Interviewer: The starting design is a nanobody against a DUF4286 domain-containing protein from a Flavobacteriaceae bacterium.

Target: MIIYNITAVVEPSQLNSWQAFTSSFLKGLMKTNFFTAVKYCKIYTPSNEAPSFSIQCTTSSQERLLSFLEEHAQDFDQMVAEAFGDQVLLFKTTLEEIEHLSSS

Starting binder: QVQLVESGGGLVQAGGSLRLSCAASGFTGDPHRMAWYRQAPGKEREWVAAIYILYDIIKYADSVKGRFTISRDNAKNTVYLQMNSLKPEDTAVYYCYVRRRDGYWGQGTQVTVSA

How does it sit?

Designer: All structures and outcomes here are computed, not measured. The nanobody lies across target helices. In CDR2, Y55 and I57 cover a hydrophobic patch around target F25 and M79, while Y52 reaches target E82. Binder R33, R99 and R100 form salt bridges with target E82, D75 and E71, respectively.

Interviewer: The first mutant combines R33→K, Y55→V and I57→M. R33 contacts target Q78 and E82, and the other two cover that patch. How does binding change?

Designer: The substitutions erode predicted binding. No reliable pose emerges, so the cause is unclear.

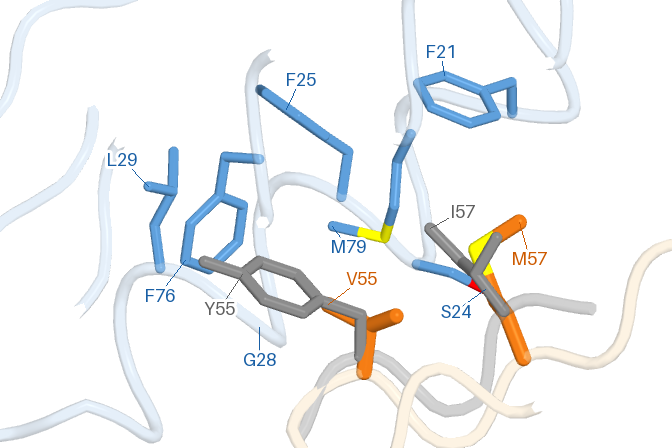
Y55→V and I57→M near target F21, F25 and M79, with old side chains gray, new ones orange and target residues blue. Each close-up shows one of several predicted models, with close polar atoms joined by dashes; the text counts only contacts that most of the models share.

Interviewer: Take Y55→F alone. The tyrosine rests against target F25, G28, L29 and M79. Does this mutant bind better or worse?

Designer: Neither; it is predicted to be about the same, so the starting design remains the incumbent. Phenylalanine keeps those contacts, suggesting the hydroxyl adds little here. Binder R99 loses its hydrogen bond to target Q74.

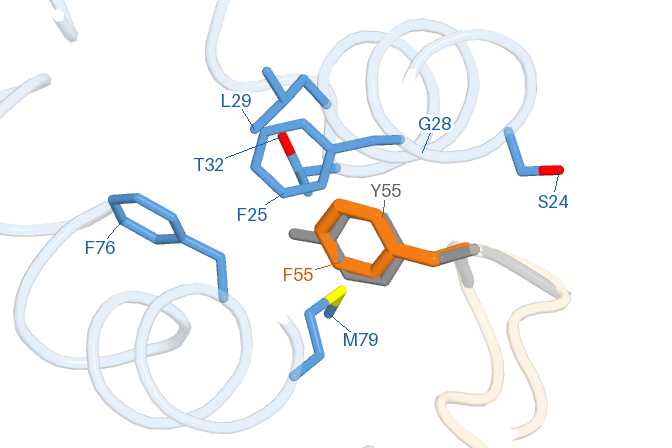
Y55→F beside target F25, G28, L29 and M79.

Interviewer: In CDR3, R99 hydrogen-bonds to target Q74 and pairs with D75. Briefly, R99→N and binding?

Designer: It impairs predicted binding. The shorter, neutral asparagine only grazes target D75. The lost salt bridge may matter in this setting, although neighbors shift too: binder H32 gains a hydrogen bond to target D75, and binder R33 loses one to target Q78.

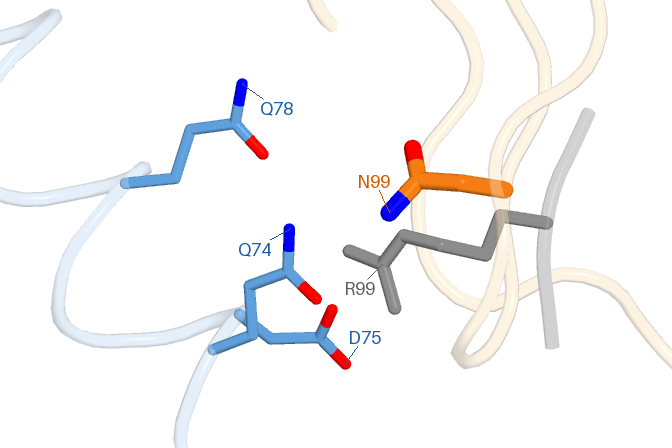
R99→N near target Q74, D75 and Q78.

Interviewer: Y52 touches target D75, Q78, M79 and E82, hydrogen-bonding to the last two. Is Y52→L an improvement or a regression?

Designer: A predicted improvement, and the new incumbent. Leucine keeps only target D75 and M79, while the binder's framework Y37 gains a hydrogen bond to target E82. The smaller side chain may let the framework settle closer.

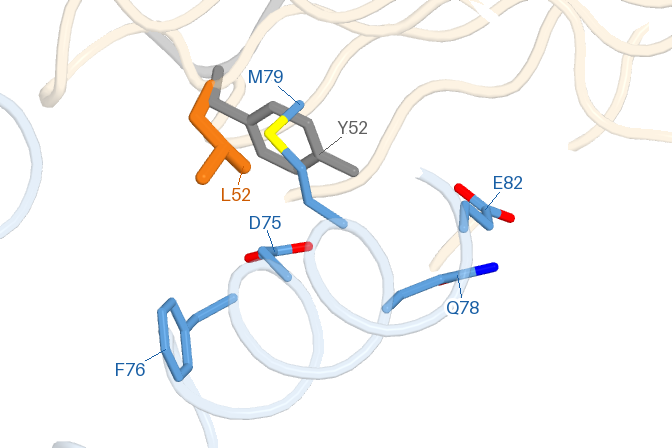
Y52→L beside target D75, M79 and E82.

Interviewer: H32, in CDR1, meets target E71 and H72. I57 covers target F21, S24, F25 and M79, and R99 pairs with target D75. Do H32→D, I57→Y and R99→E together compromise recognition?

Designer: Yes, predicted recognition is severely compromised, with no dependable pose. Two new acids facing an acidic surface could be repelled, and tyrosine could crowd the patch, but the effects are inseparable.

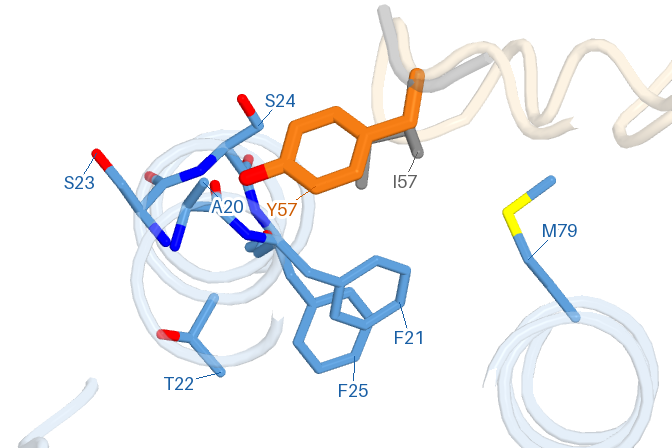
I57→Y, laid onto the earlier pose, near target F21, S24 and F25.

Interviewer: Y55→F returns, now alongside L52. Here the tyrosine touches target F25, G28 and L29. What happens to binding?

Designer: Predicted binding gets a boost, making this the incumbent. F55 adds target T32, and binder L52 reaches target F76. The same substitution is neutral alongside Y52, so these positions appear to influence each other's fit.

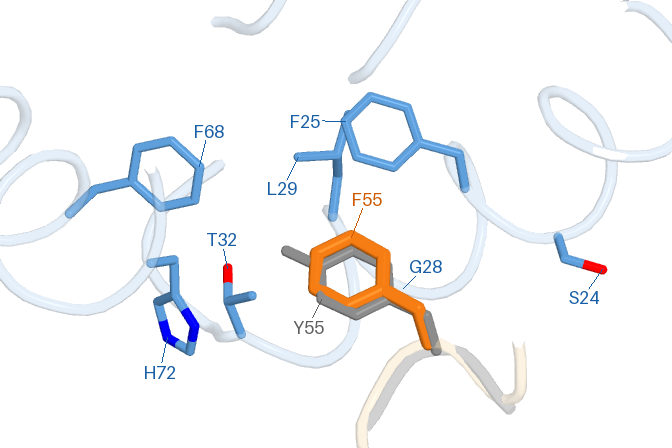
Y55→F beside target F25, G28, L29 and T32.

Interviewer: L52 now contacts target D75, F76 and M79, F55 the helix around target F25, and R99 target Q74 and D75. Is the L52→V, F55→L, R99→L mutant better or worse?

Designer: Far worse; predicted binding drops and the pose becomes uncertain. Shrinking two packing residues while removing a salt bridge may cost too much at once.

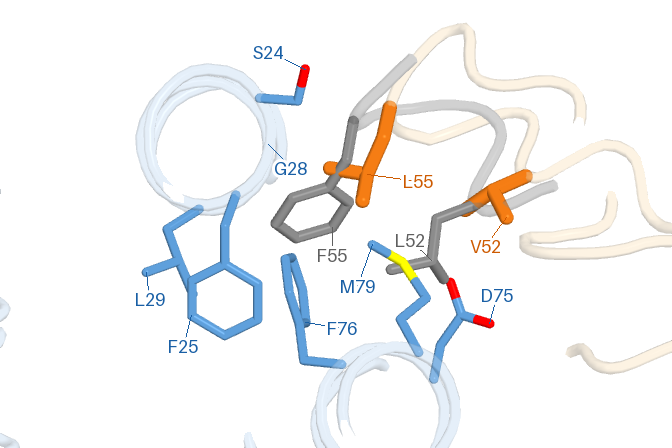
F55→L and L52→V near target F25, L29, F76 and M79.

Interviewer: L54 leans on target K31 and T32, F55 also reaches target T32, and D56 pairs with target K31. What about L54→I, F55→Y and D56→E?

Designer: Essentially no predicted effect, so the incumbent stays. I54 keeps the packing and E56 the salt bridge, while Y55 trades target T32 for a hydrogen bond to target H72. These conservative changes seem to preserve the chemistry.

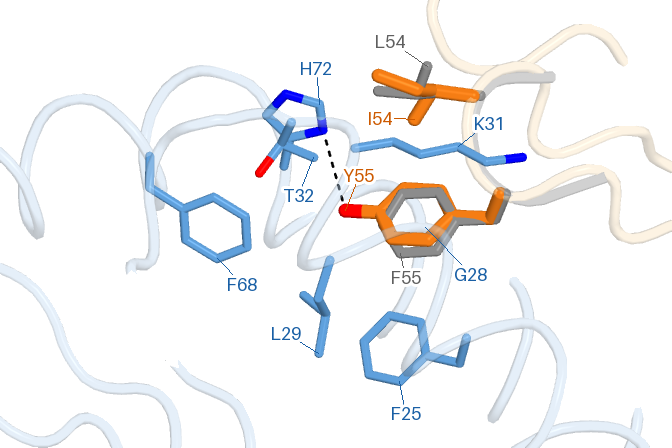
F55→Y and L54→I near target F25, K31, T32 and H72.

Interviewer: Y97, in CDR3, only brushes target Q74. Is Y97→S a step forward or back?

Designer: A large step back in predicted binding. Serine makes no lasting contact, binder L52 loses target F76, and binder R99 stops packing against target D75. Tyrosine's faint contact doesn't explain such a drop; perhaps its ring supports the binder's own structure.

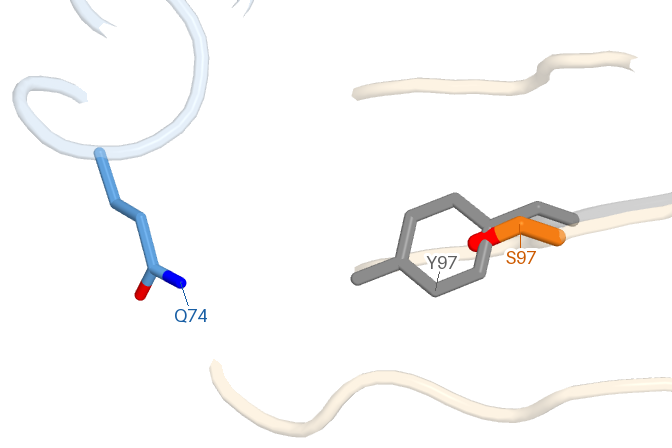
Y97→S near target Q74.

Interviewer: F55 lies against target F25, G28, L29 and T32, and R99 engages target Q74 and D75. Does F55→I with R99→G hurt recognition?

Designer: Yes, the prediction is much poorer, without a trustworthy pose. Branched isoleucine might fit badly and glycine might loosen CDR3, but neither is isolated.

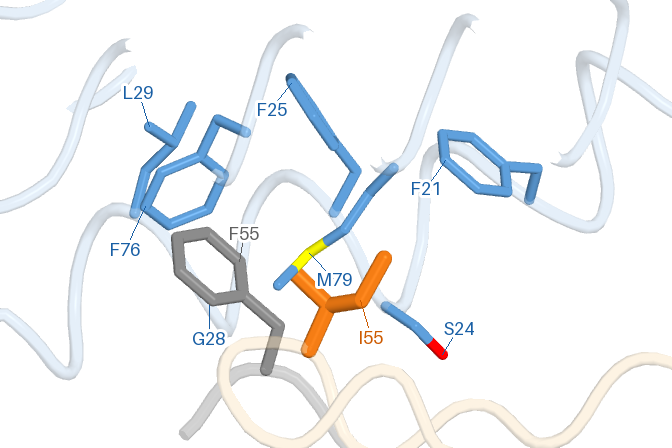
F55→I near target F25, G28 and L29.

Interviewer: Now L52→N, F55→M and R99→W, replacing residues that sit on target M79, F25 and D75, respectively. How does binding respond?

Designer: Predicted binding erodes sharply, and the binder cannot be placed reliably. A polar amide beside hydrophobic residues, or a bulky ring replacing a charge, could contribute.

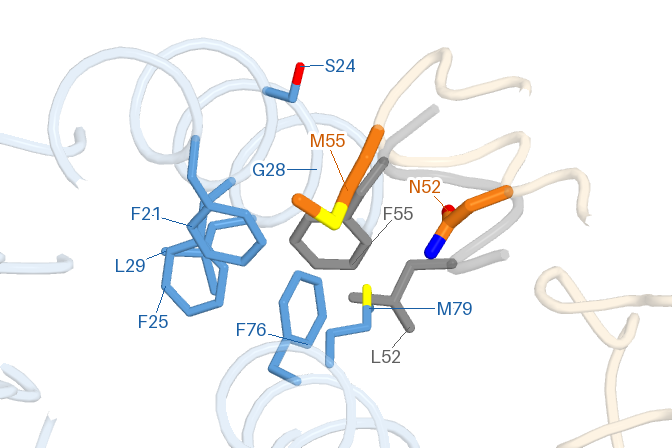
F55→M and L52→N near target F25, F76 and M79.

Interviewer: L52 touches target D75, F76 and M79, while F55 covers the helix around target G28. Would L52→F with F55→S bind better or worse than the incumbent?

Designer: Worse, by prediction. F52 reaches target Q78 and E82 but loses F76, and S55 touches only target M79. Binder Y37 lets go of target E82, so the ring may undo the fit that leucine allows, though serine could share the blame.

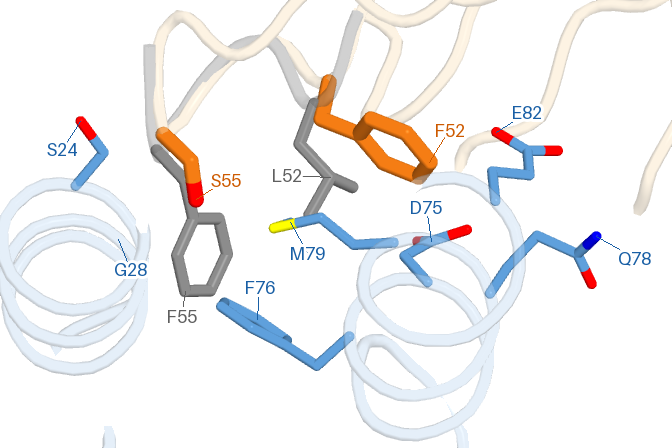
F55→S and L52→F near target G28, D75, M79 and E82.

Interviewer: L54 and D56 both contact target K31. K59 hydrogen-bonds to target S17 and lies along M79, A83 and F84. What do L54→Y, D56→G and K59→R do to binding?

Designer: They greatly impair it in the prediction. Glycine cannot keep the salt bridge and the larger residues might crowd the interface, but there is no credible pose to check.

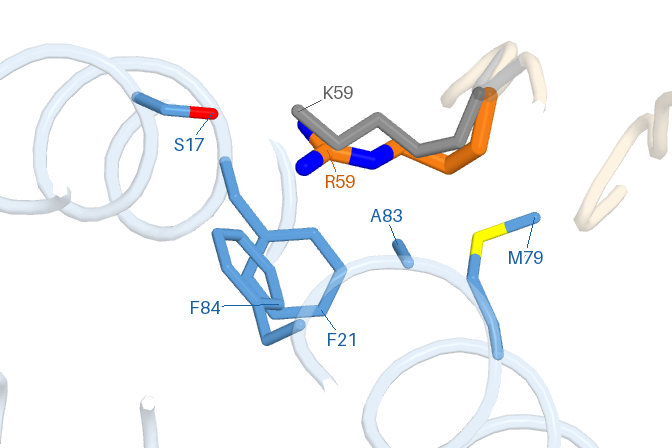
K59→R, laid onto the earlier pose, near target S17, A83 and F84.

Interviewer: L52 sits by target F76 and M79, and L54 by target K31 and T32. Is L52→I with L54→D an improvement or a regression?

Designer: A large predicted regression, with the pose unresolved. Isoleucine branches closer to the backbone and aspartate removes hydrophobic surface; either might spoil the packing.

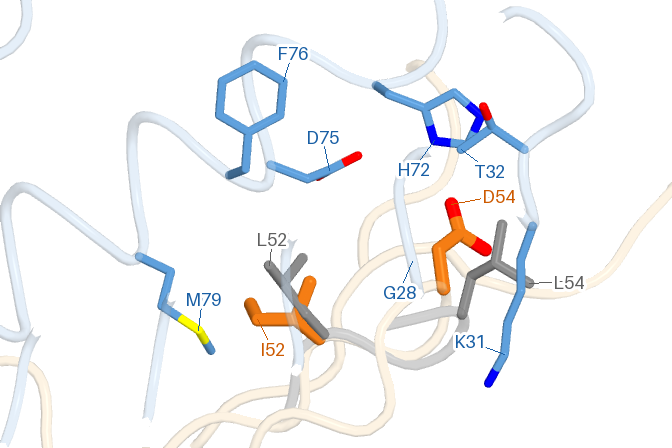
L52→I and L54→D, laid onto the earlier pose, near target K31, T32, F76 and M79.

Interviewer: I57 nestles against target F21, S24 and F25. Does I57→E compromise recognition?

Designer: Yes, predicted recognition suffers badly, and no convincing pose remains. The likely cost is burying a charge against two aromatic rings.

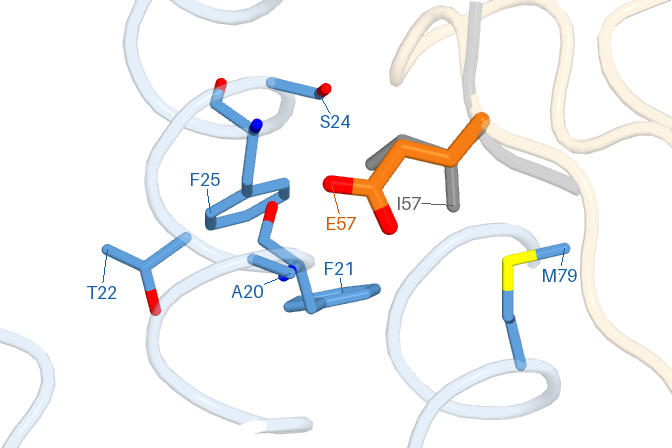
I57→E, laid onto the earlier pose, near target F21, S24 and F25.

Interviewer: F55 contacts target F25, G28, L29 and T32, and K59 contacts target S17, M79, A83 and F84. How do F55→A and K59→T change binding?

Designer: They boost predicted binding, and both carry forward. A55 only skims the helix, T59 keeps target M79 and A83, and binder D56 loses its salt bridge. Meanwhile, R99 gains hydrogen bonds to the backbone of target E70 and E71, and binder R101 packs against target E71. Smaller CDR2 side chains may let the binder reseat, though neither earns the credit alone.

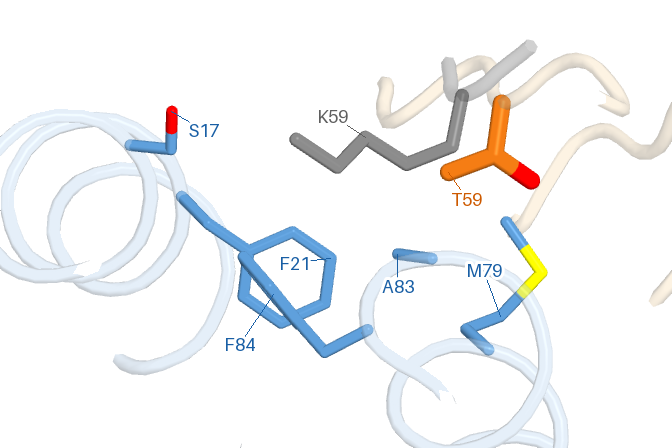
K59→T near target S17, M79, A83 and F84.

Interviewer: Next come L52→Y, T59→K and R99→G. L52 and T59 share target M79, while R99 holds target E70, E71, Q74 and D75. Their effect on binding?

Designer: They impair predicted binding heavily. Y52 hydrogen-bonds to target E82, K59 touches target F21 and A83, and G99 has no stable contact. Binder W47 loses its hydrogen bond to target E82. The long lysine's return or a looser CDR3 may be responsible.

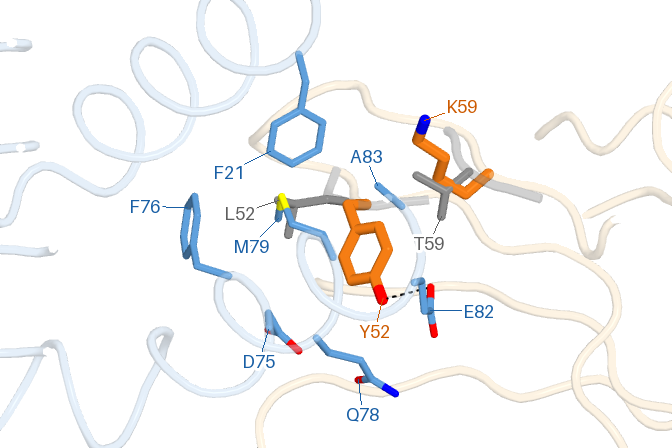
L52→Y and T59→K near target F21, M79, E82 and A83.

Interviewer: Consider L52→Y with R99→S and R101→G. L52 and R99 start with those same contacts, and R101 forms salt bridges with target E70 and E71. Better or worse?

Designer: Better; predicted binding improves, and this becomes the incumbent. Y52 packs against target D75, M79 and E82 and hydrogen-bonds to E82. A55 gains target M79, and T59 gains target E82. S99 makes no steady contact and G101 scarcely reaches target E71, so closer CDR2 packing may outweigh the lost salt bridges. The individual contributions remain unknown.

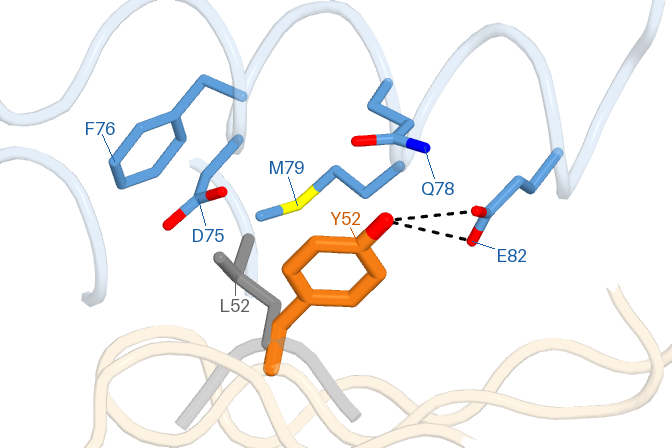
L52→Y beside target D75, M79 and E82.

Interviewer: Which design is best overall?

Designer: That one, with a confidently modelled interface and far better predicted binding than the start. Its net substitutions are Y55→A, K59→T, R99→S and R101→G.

Final binder: QVQLVESGGGLVQAGGSLRLSCAASGFTGDPHRMAWYRQAPGKEREWVAAIYILADIITYADSVKGRFTISRDNAKNTVYLQMNSLKPEDTAVYYCYVSRGDGYWGQGTQVTVSA

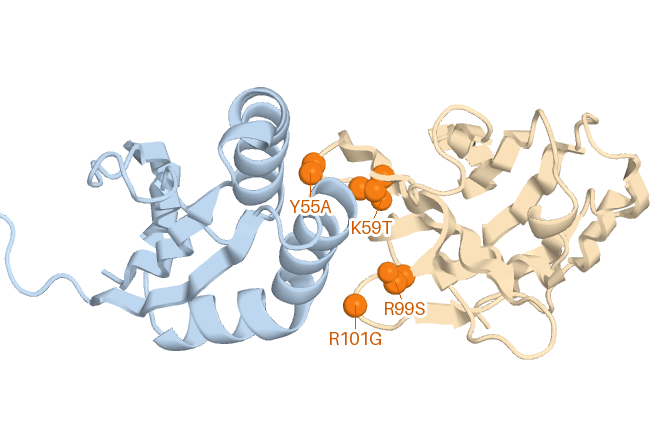
The final complex, with the target pale blue, the binder pale orange and side chains that differ from the start as orange spheres.

Interviewer: What does this target want from a binder?

Designer: The predictions favor an interface led by CDR2. Hydrophobic I57 covers target F21, F25 and M79, and an aliphatic residue at binder position 54 rests on target K31 and T32. Small residues at 55 and 59 do well together. Target E82 is surrounded by the binder, taking a salt bridge from R33, hydrogen bonds from Y52 and T59, and packing from W47. Binder H32 covers target E71 and H72.

Context matters. Leucine is favored at 52 in the starting design, yet the best design has tyrosine. Likewise, R99 is lost without a net penalty only in the mutant combining Y52, A55, T59, S99 and G101.

The clearest predicted liabilities are an acid at binder position 57 and serine in place of Y97. Acids at 32, 54 or 99, and valine or isoleucine at 52 or 55, also look unfavorable, though those appear only in combinations.